# Side-chain changes in a nanobody against a Rieske domain-containing protein

The target was a Rieske domain-containing protein from Pseudomonadota.

Target sequence: MAWIKVCPADALTASTFRVVENDDGDEILVARVGDEIYAVANECSHDRRGFEGGCIEDGQIVCPRHGARFCLKTGEVKAPPAYVDIEVYPVRIEDQWIEVEEEPL

Starting nanobody, numbered sequentially along the chain: EVQLVESGGGLVQPGGSLRLSCAASGFPISTSRMHWVRQAPGKGLEWIGRISRKGKTAYAPSLKSLVTISRDNSKNTLYLQMNSLRAEDTATYYCVRVISGGFYGALRHWGQGTTVTVSS

Predicted structure:
């Protein structure tokens, strides 16, 4: 499986996220929630735009434009105006780096 | 309907080379990320590599110098070139289409596989 290096594990602080791209330009949001790291598609299913400017609350990424919410662990939509789950990506820590697989589950 | 049909397998001697084909129908091959995966008898699946929609390749580190993935969009066909074949390359080889970004999440379509046997 092809893995993308995101950042050193200690560089991703609690309740923050980073965005990386795979070779096709698909954007992946990688977030820390407590001690856990999750990765989801960086695309709100309501308007198909990224989550930049959004925040993390209660383990959910909150879209900054209209407040749609998605569970970071499962990709499940949690609040309107979105109706469709977002894709989840496998994450690992390898040699003290956070890595994400370039294709979703 | 979408189909993936692998071909080109067979018996080959150690040190030989072989090119496998995966003929795609029902979609333009360049619109999906395409993978080669193999399964040796009694073993789990082993990822070989993939070609992205934009034509960029990536390979398993252990196979990188031995294999090449390419495609011919005009023939709607994916290829796997394998060189310096060894007994451990004996496996069934599958092409796999990955579709993502749809309403229902990622989908994976598998071909039926083609069997390669490396034996003297």

All structures and binding effects described here were predicted computationally rather than measured.

## 1. K56I

In the starting design, which served as the first reference, Lys56 of CDR2 lay against target Asp23. Changing it to isoleucine greatly decreased predicted affinity, and the change was dropped. No reliable binding pose emerged, perhaps because a hydrocarbon cannot complement aspartate as a positive lysine can.

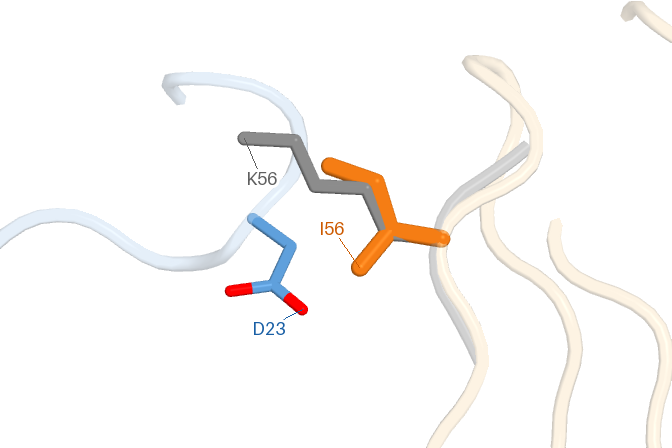
K56I overlaid on the reference pose, with the old side chain gray, the new one orange and target Asp23 blue. Only one of the repeated predictions is pictured each time, with dashes for its possible hydrogen bonds; a bond that most other predictions lack is treated as absent in the text.

## 2. R33Y

Tyrosine replaced Arg33 of CDR1, which formed salt bridges with target Asp24, Glu102 and Glu103 and packed against both glutamates. Predicted affinity decreased sharply, so arginine stayed. The complex could not be modelled with confidence. A neutral ring probably cannot hold several carboxylates together as a charged guanidinium group does.

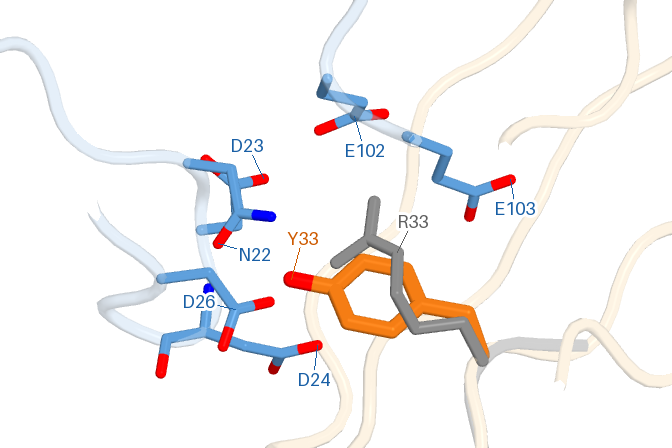
R33Y on the reference pose, near target Asp24, Glu102 and Glu103.

## 3. S100H

Ser100 of CDR3, resting against target Pro104, became histidine. Predicted affinity decreased, and the reference stood. His100 only grazed target Glu87. Binder Arg33 exchanged its salt bridge to target Glu102 for one to Asp26, and binder His35 lost its packing on target Glu103, while binder Phe103 gained contacts with target Met1 and Glu103. The larger side chain may have shifted the interface.

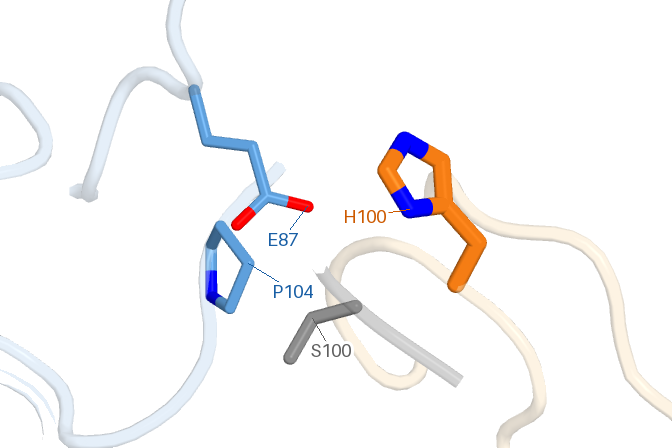
S100H with target Glu87 and Pro104.

## 4. H35Y

His35 of CDR1 both hydrogen-bonded to and packed against target Glu103. Tyrosine here brought a large decrease in predicted affinity and was not kept. The variant's placement was uncertain; plausibly, the longer ring could not reproduce histidine's hydrogen bond in the same space.

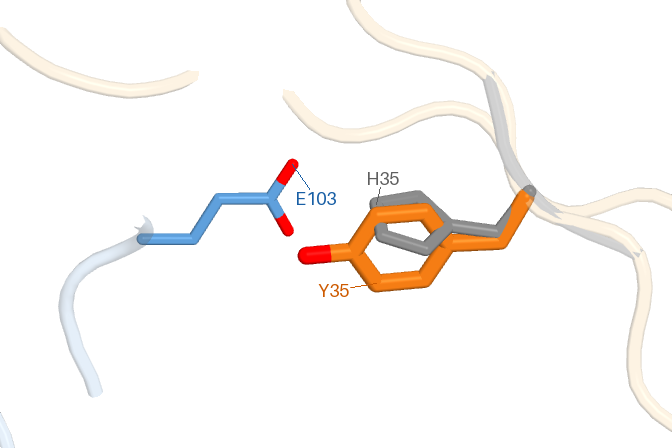
H35Y on the reference pose, beside target Glu103.

## 5. A106S

This change added a hydroxyl to Ala106 of CDR3, whose methyl group met target Pro104. Predicted affinity decreased, and alanine was retained. Ser106 made no lasting target contact, suggesting that the proline ring prefers a nonpolar partner. The contacts of binder Arg33 and His35 shifted as with S100H, and binder Lys54 gained a hydrogen bond to the backbone of target Asp24.

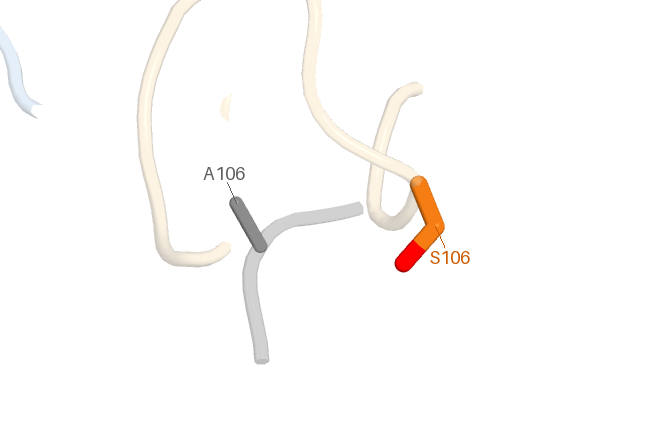
A106S with the reference binder laid onto the new pose and no target residue close enough to draw.

## 6. L107K

Leu107 of CDR3, which had no consistent target contact, became lysine. The variant was set aside after a steep decrease in predicted affinity. It had no dependable pose, and interface contacts did not explain the loss. Leucine may support the loop's own shape.

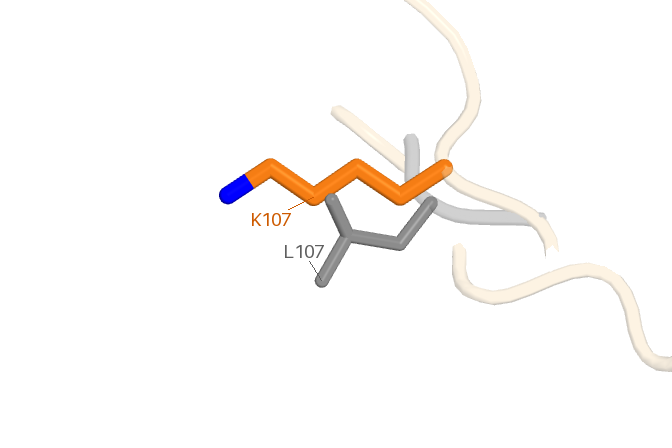
L107K on the reference pose, with no target residue near enough to show.

## 7. R50L

Arg50 of CDR2 formed salt bridges with target Asp23 and Glu102. With leucine in its place, predicted affinity decreased greatly, leaving the reference unchanged. The binding mode was unresolved, probably because short, uncharged leucine could not link these two acidic loops.

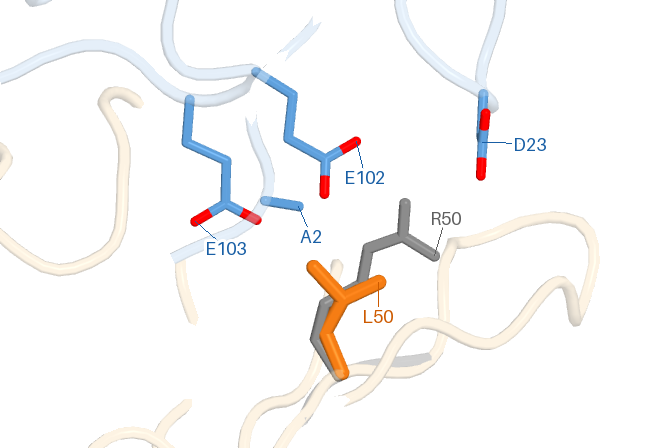
R50L on the reference pose, with target Ala2, Asp23, Glu102 and Glu103.

## 8. S52R

Arginine replaced Ser52 of CDR2, a hydrogen-bond partner of target Asp24. Predicted affinity decreased sharply, so serine remained. No convincing pose was found. Although its charge suited the acidic surroundings, arginine was probably too large for the site.

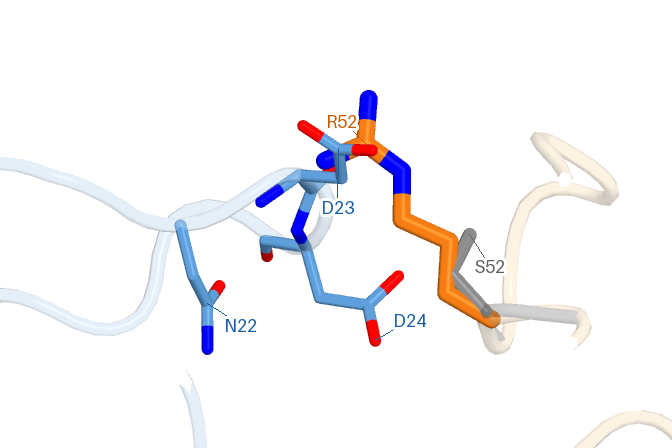
S52R on the reference pose, beside target Asn22, Asp23 and Asp24.

## 9. S52T

The same serine, bonded to target Asp24, was changed to threonine, which keeps a hydroxyl. A large decrease in predicted affinity ruled this out too, and the pose was unreliable. Together, the two variants suggested a tight site where even an added methyl group interferes.

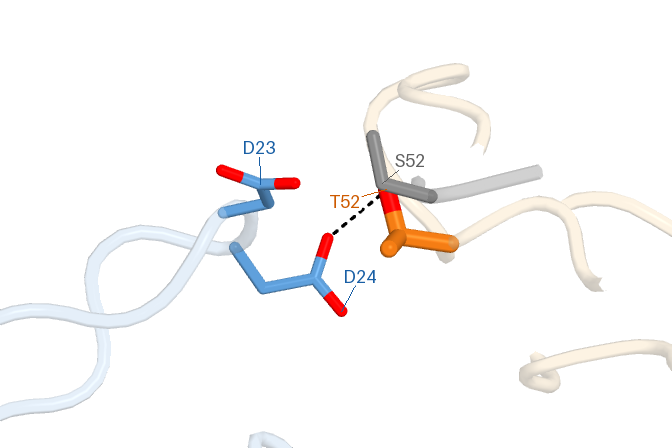
S52T with target Asp23 and Asp24.

## 10. S100G

Glycine removed the side chain of binder Ser100, which touched target Pro104. Predicted affinity decreased greatly, and the change was discarded. The complex was poorly defined, possibly through lost packing and a looser CDR3. Considered alongside histidine, this pointed to a need for a small side chain.

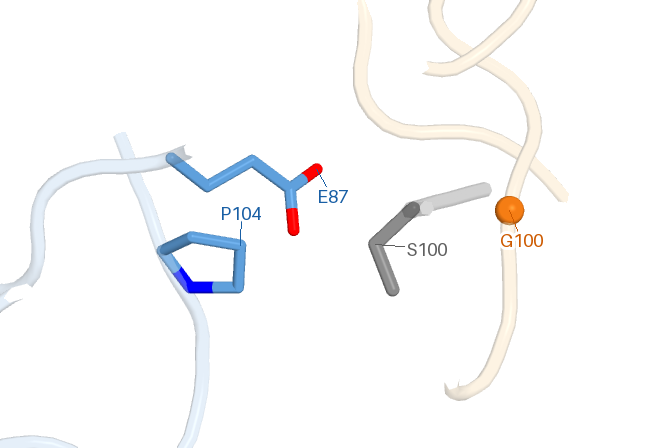
S100G with target Glu87 and Pro104.

## 11. V98T

Val98 of CDR3 packed against target Glu103 and was exchanged for the similarly shaped threonine. Predicted affinity decreased, and valine was kept. The new contacts could not be assigned reliably, but the matching shapes suggested that added polarity was responsible.

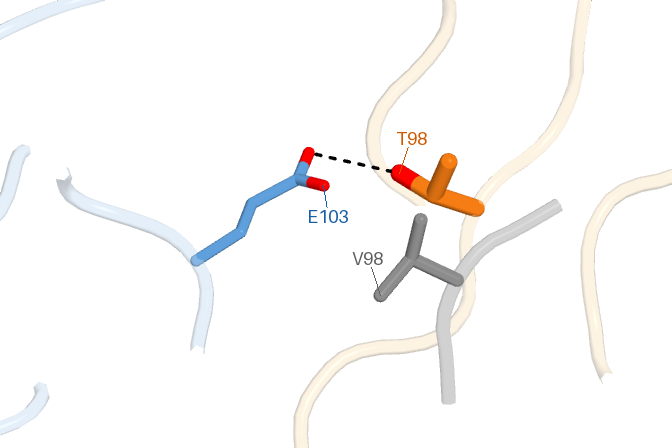
V98T beside target Glu103.

## 12. K56Y

Binder Lys56, lying against target Asp23, became tyrosine. The decrease in predicted affinity was large, and the reference held. As with isoleucine, no trustworthy pose resulted. Both replacements lacked lysine's charge and flexibility, either of which may matter here.

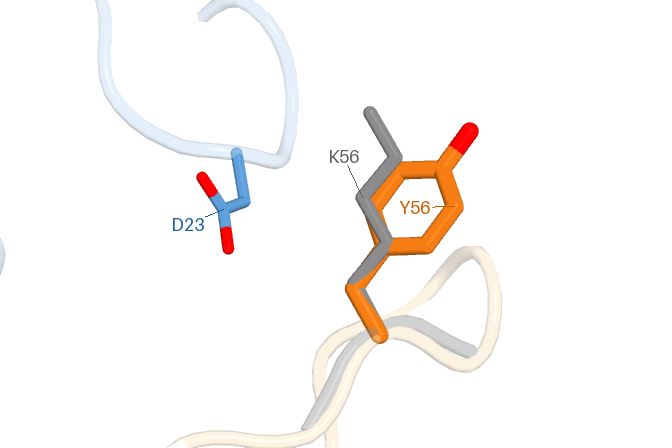
K56Y on the reference pose, next to target Asp23.

## 13. F103I

Isoleucine replaced Phe103 of CDR3, which leaned on target Val84. Predicted affinity decreased steeply, so phenylalanine stayed. The variant could not be placed securely. Hydrophobicity alone seemed insufficient, and the ring's reach or flat shape may be needed.

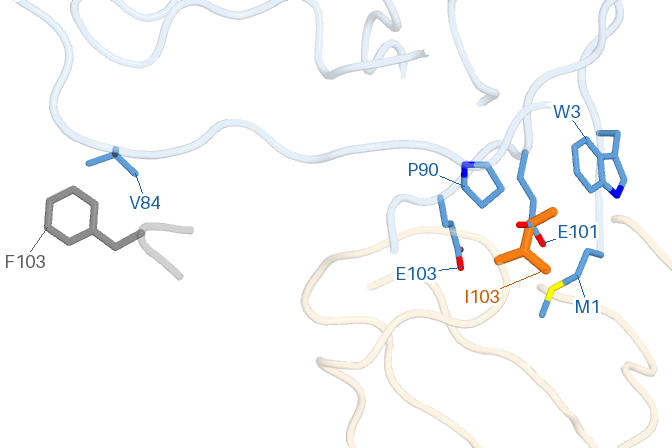
F103I on the reference pose, among target residues including Met1, Trp3, Val84 and Pro90.

## 14. R33E

Glutamate reversed the charge of binder Arg33, the salt-bridge partner of target Asp24, Glu102 and Glu103. This greatly decreased predicted affinity and was not carried forward. No clear binding mode remained, consistent with lost salt bridges and added repulsion between carboxylates.

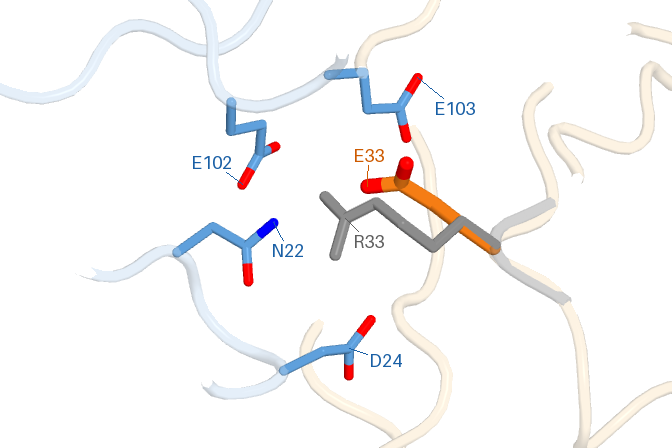
R33E on the reference pose, with target Asn22, Asp24, Glu102 and Glu103.

## 15. V98N

Binder Val98, in contact with target Glu103, was changed to asparagine. Predicted affinity decreased sharply, further than with threonine, and valine again remained. The pose was uncertain. Asparagine adds polarity and also abandons valine's shape, which may explain the greater cost.

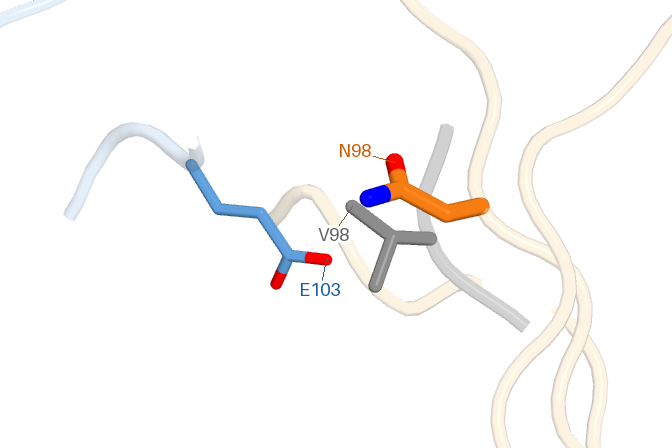
V98N beside target Glu103.

## 16. R53L

Arg53 of CDR2 formed salt bridges with target Asp24 and Asp26, and also held Asp24 through packing and a backbone hydrogen bond. Leucine caused a large decrease in predicted affinity and was rejected. No reliable complex was obtained. Since leucine retains the backbone groups, the missing charged side chain was the likelier cause.

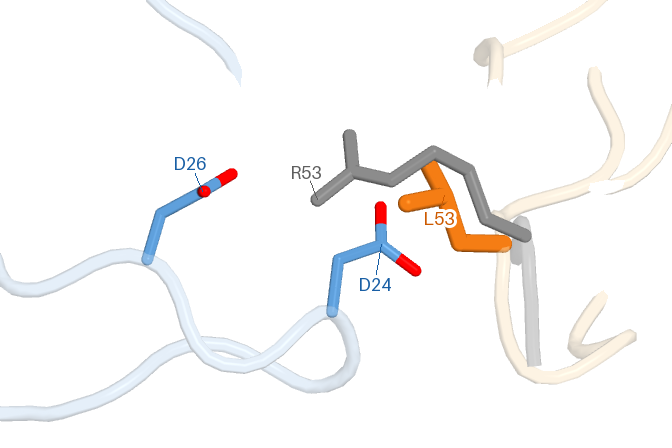
R53L with target Asp24 and Asp26.

## 17. G105R

Gly105 of CDR3, which only brushed target Glu87, became arginine. Predicted affinity increased, and this variant became the reference. Arg105 itself made just glancing contact with target Glu87 and Leu105, but binder Phe103 gained packing against target Glu43, Ser45 and Arg48. The benefit may have come from a repositioned loop or from general attraction to the acidic surface.

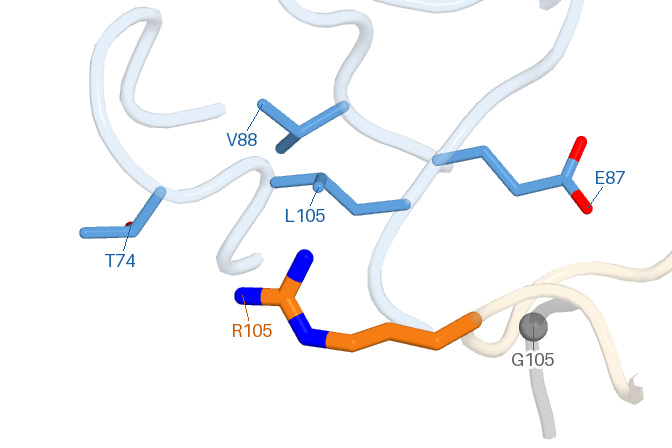
G105R with target Thr74, Glu87, Val88 and Leu105.

## 18. Y104G

In the new reference, Tyr104 of CDR3 rested on target Val84. Replacing it with glycine increased predicted affinity, and the change joined G105R in the reference. Gly104 formed a backbone-to-backbone hydrogen bond with target Asp85, while binder Arg33 lost its packing on target Glu102 but kept the salt bridge. Removing the ring probably let the main chains approach each other.

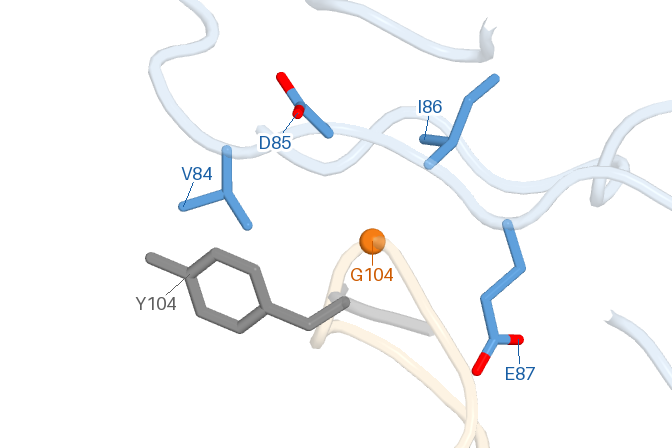
Y104G with target Val84, Asp85, Ile86 and Glu87.

## 19. R33L

Leucine replaced binder Arg33, which now formed salt bridges with target Asp23, Asp24, Glu102 and Glu103. Predicted affinity decreased greatly, and arginine was retained. The variant had no credible pose. Aromatic, acidic and aliphatic replacements had all fared alike, implying a need for positive charge here.

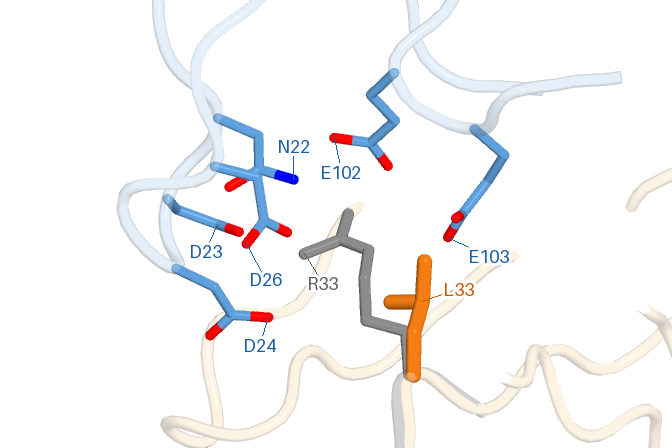
R33L on the reference pose, near target Asp23, Asp24, Glu102 and Glu103.

## The final design and what the predictions favored

The best design carried G105R and Y104G. Its predicted affinity was far higher than that of the start, and its interface was modelled with confidence.

Final sequence: EVQLVESGGGLVQPGGSLRLSCAASGFPISTSRMHWVRQAPGKGLEWIGRISRKGKTAYAPSLKSLVTISRDNSKNTLYLQMNSLRAEDTATYYCVRVISGGFGRALRHWGQGTTVTVSS

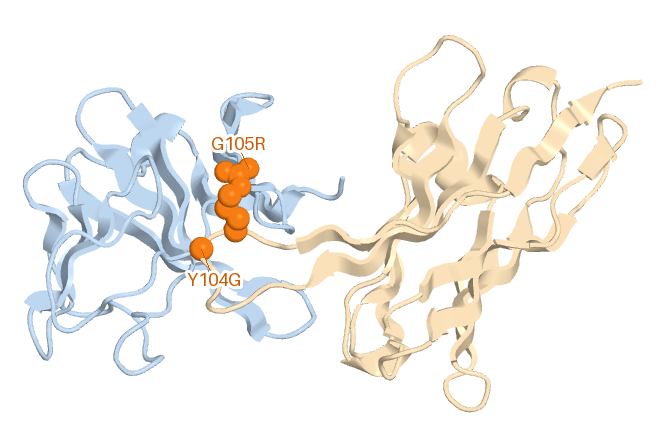
The final complex, with the target pale blue, the binder pale orange and the changes G105R and Y104G as orange spheres.

The predictions favored a positively charged binder facing the target's acidic Asp23, Asp24, Asp26, Glu102 and Glu103. On the binder, Arg33, Arg50 and Arg53 supplied the salt bridges, with Lys56 alongside. Close fit appeared to matter too: small Ser52 hydrogen-bonded to target Asp24, while His35 and nonpolar Val98 met target Glu103.

Elsewhere in CDR3, the models preferred small Ser100 and Ala106 against target Pro104, an aromatic ring at 103 and leucine at 107. They also favored glycine at 104, whose backbone bonded to target Asp85, and arginine at 105, although that glycine was tested only with Arg105 present.

By these predictions, the changes to avoid were removing positive charge from CDR1 or CDR2, enlarging binder positions 35, 52 or 100, stripping the side chain from 100, and adding polarity at 98, 106 or 107. Extra positive charge was favored at the lightly contacting position 105 but not at 52 or 107, so even against this acidic surface its placement mattered.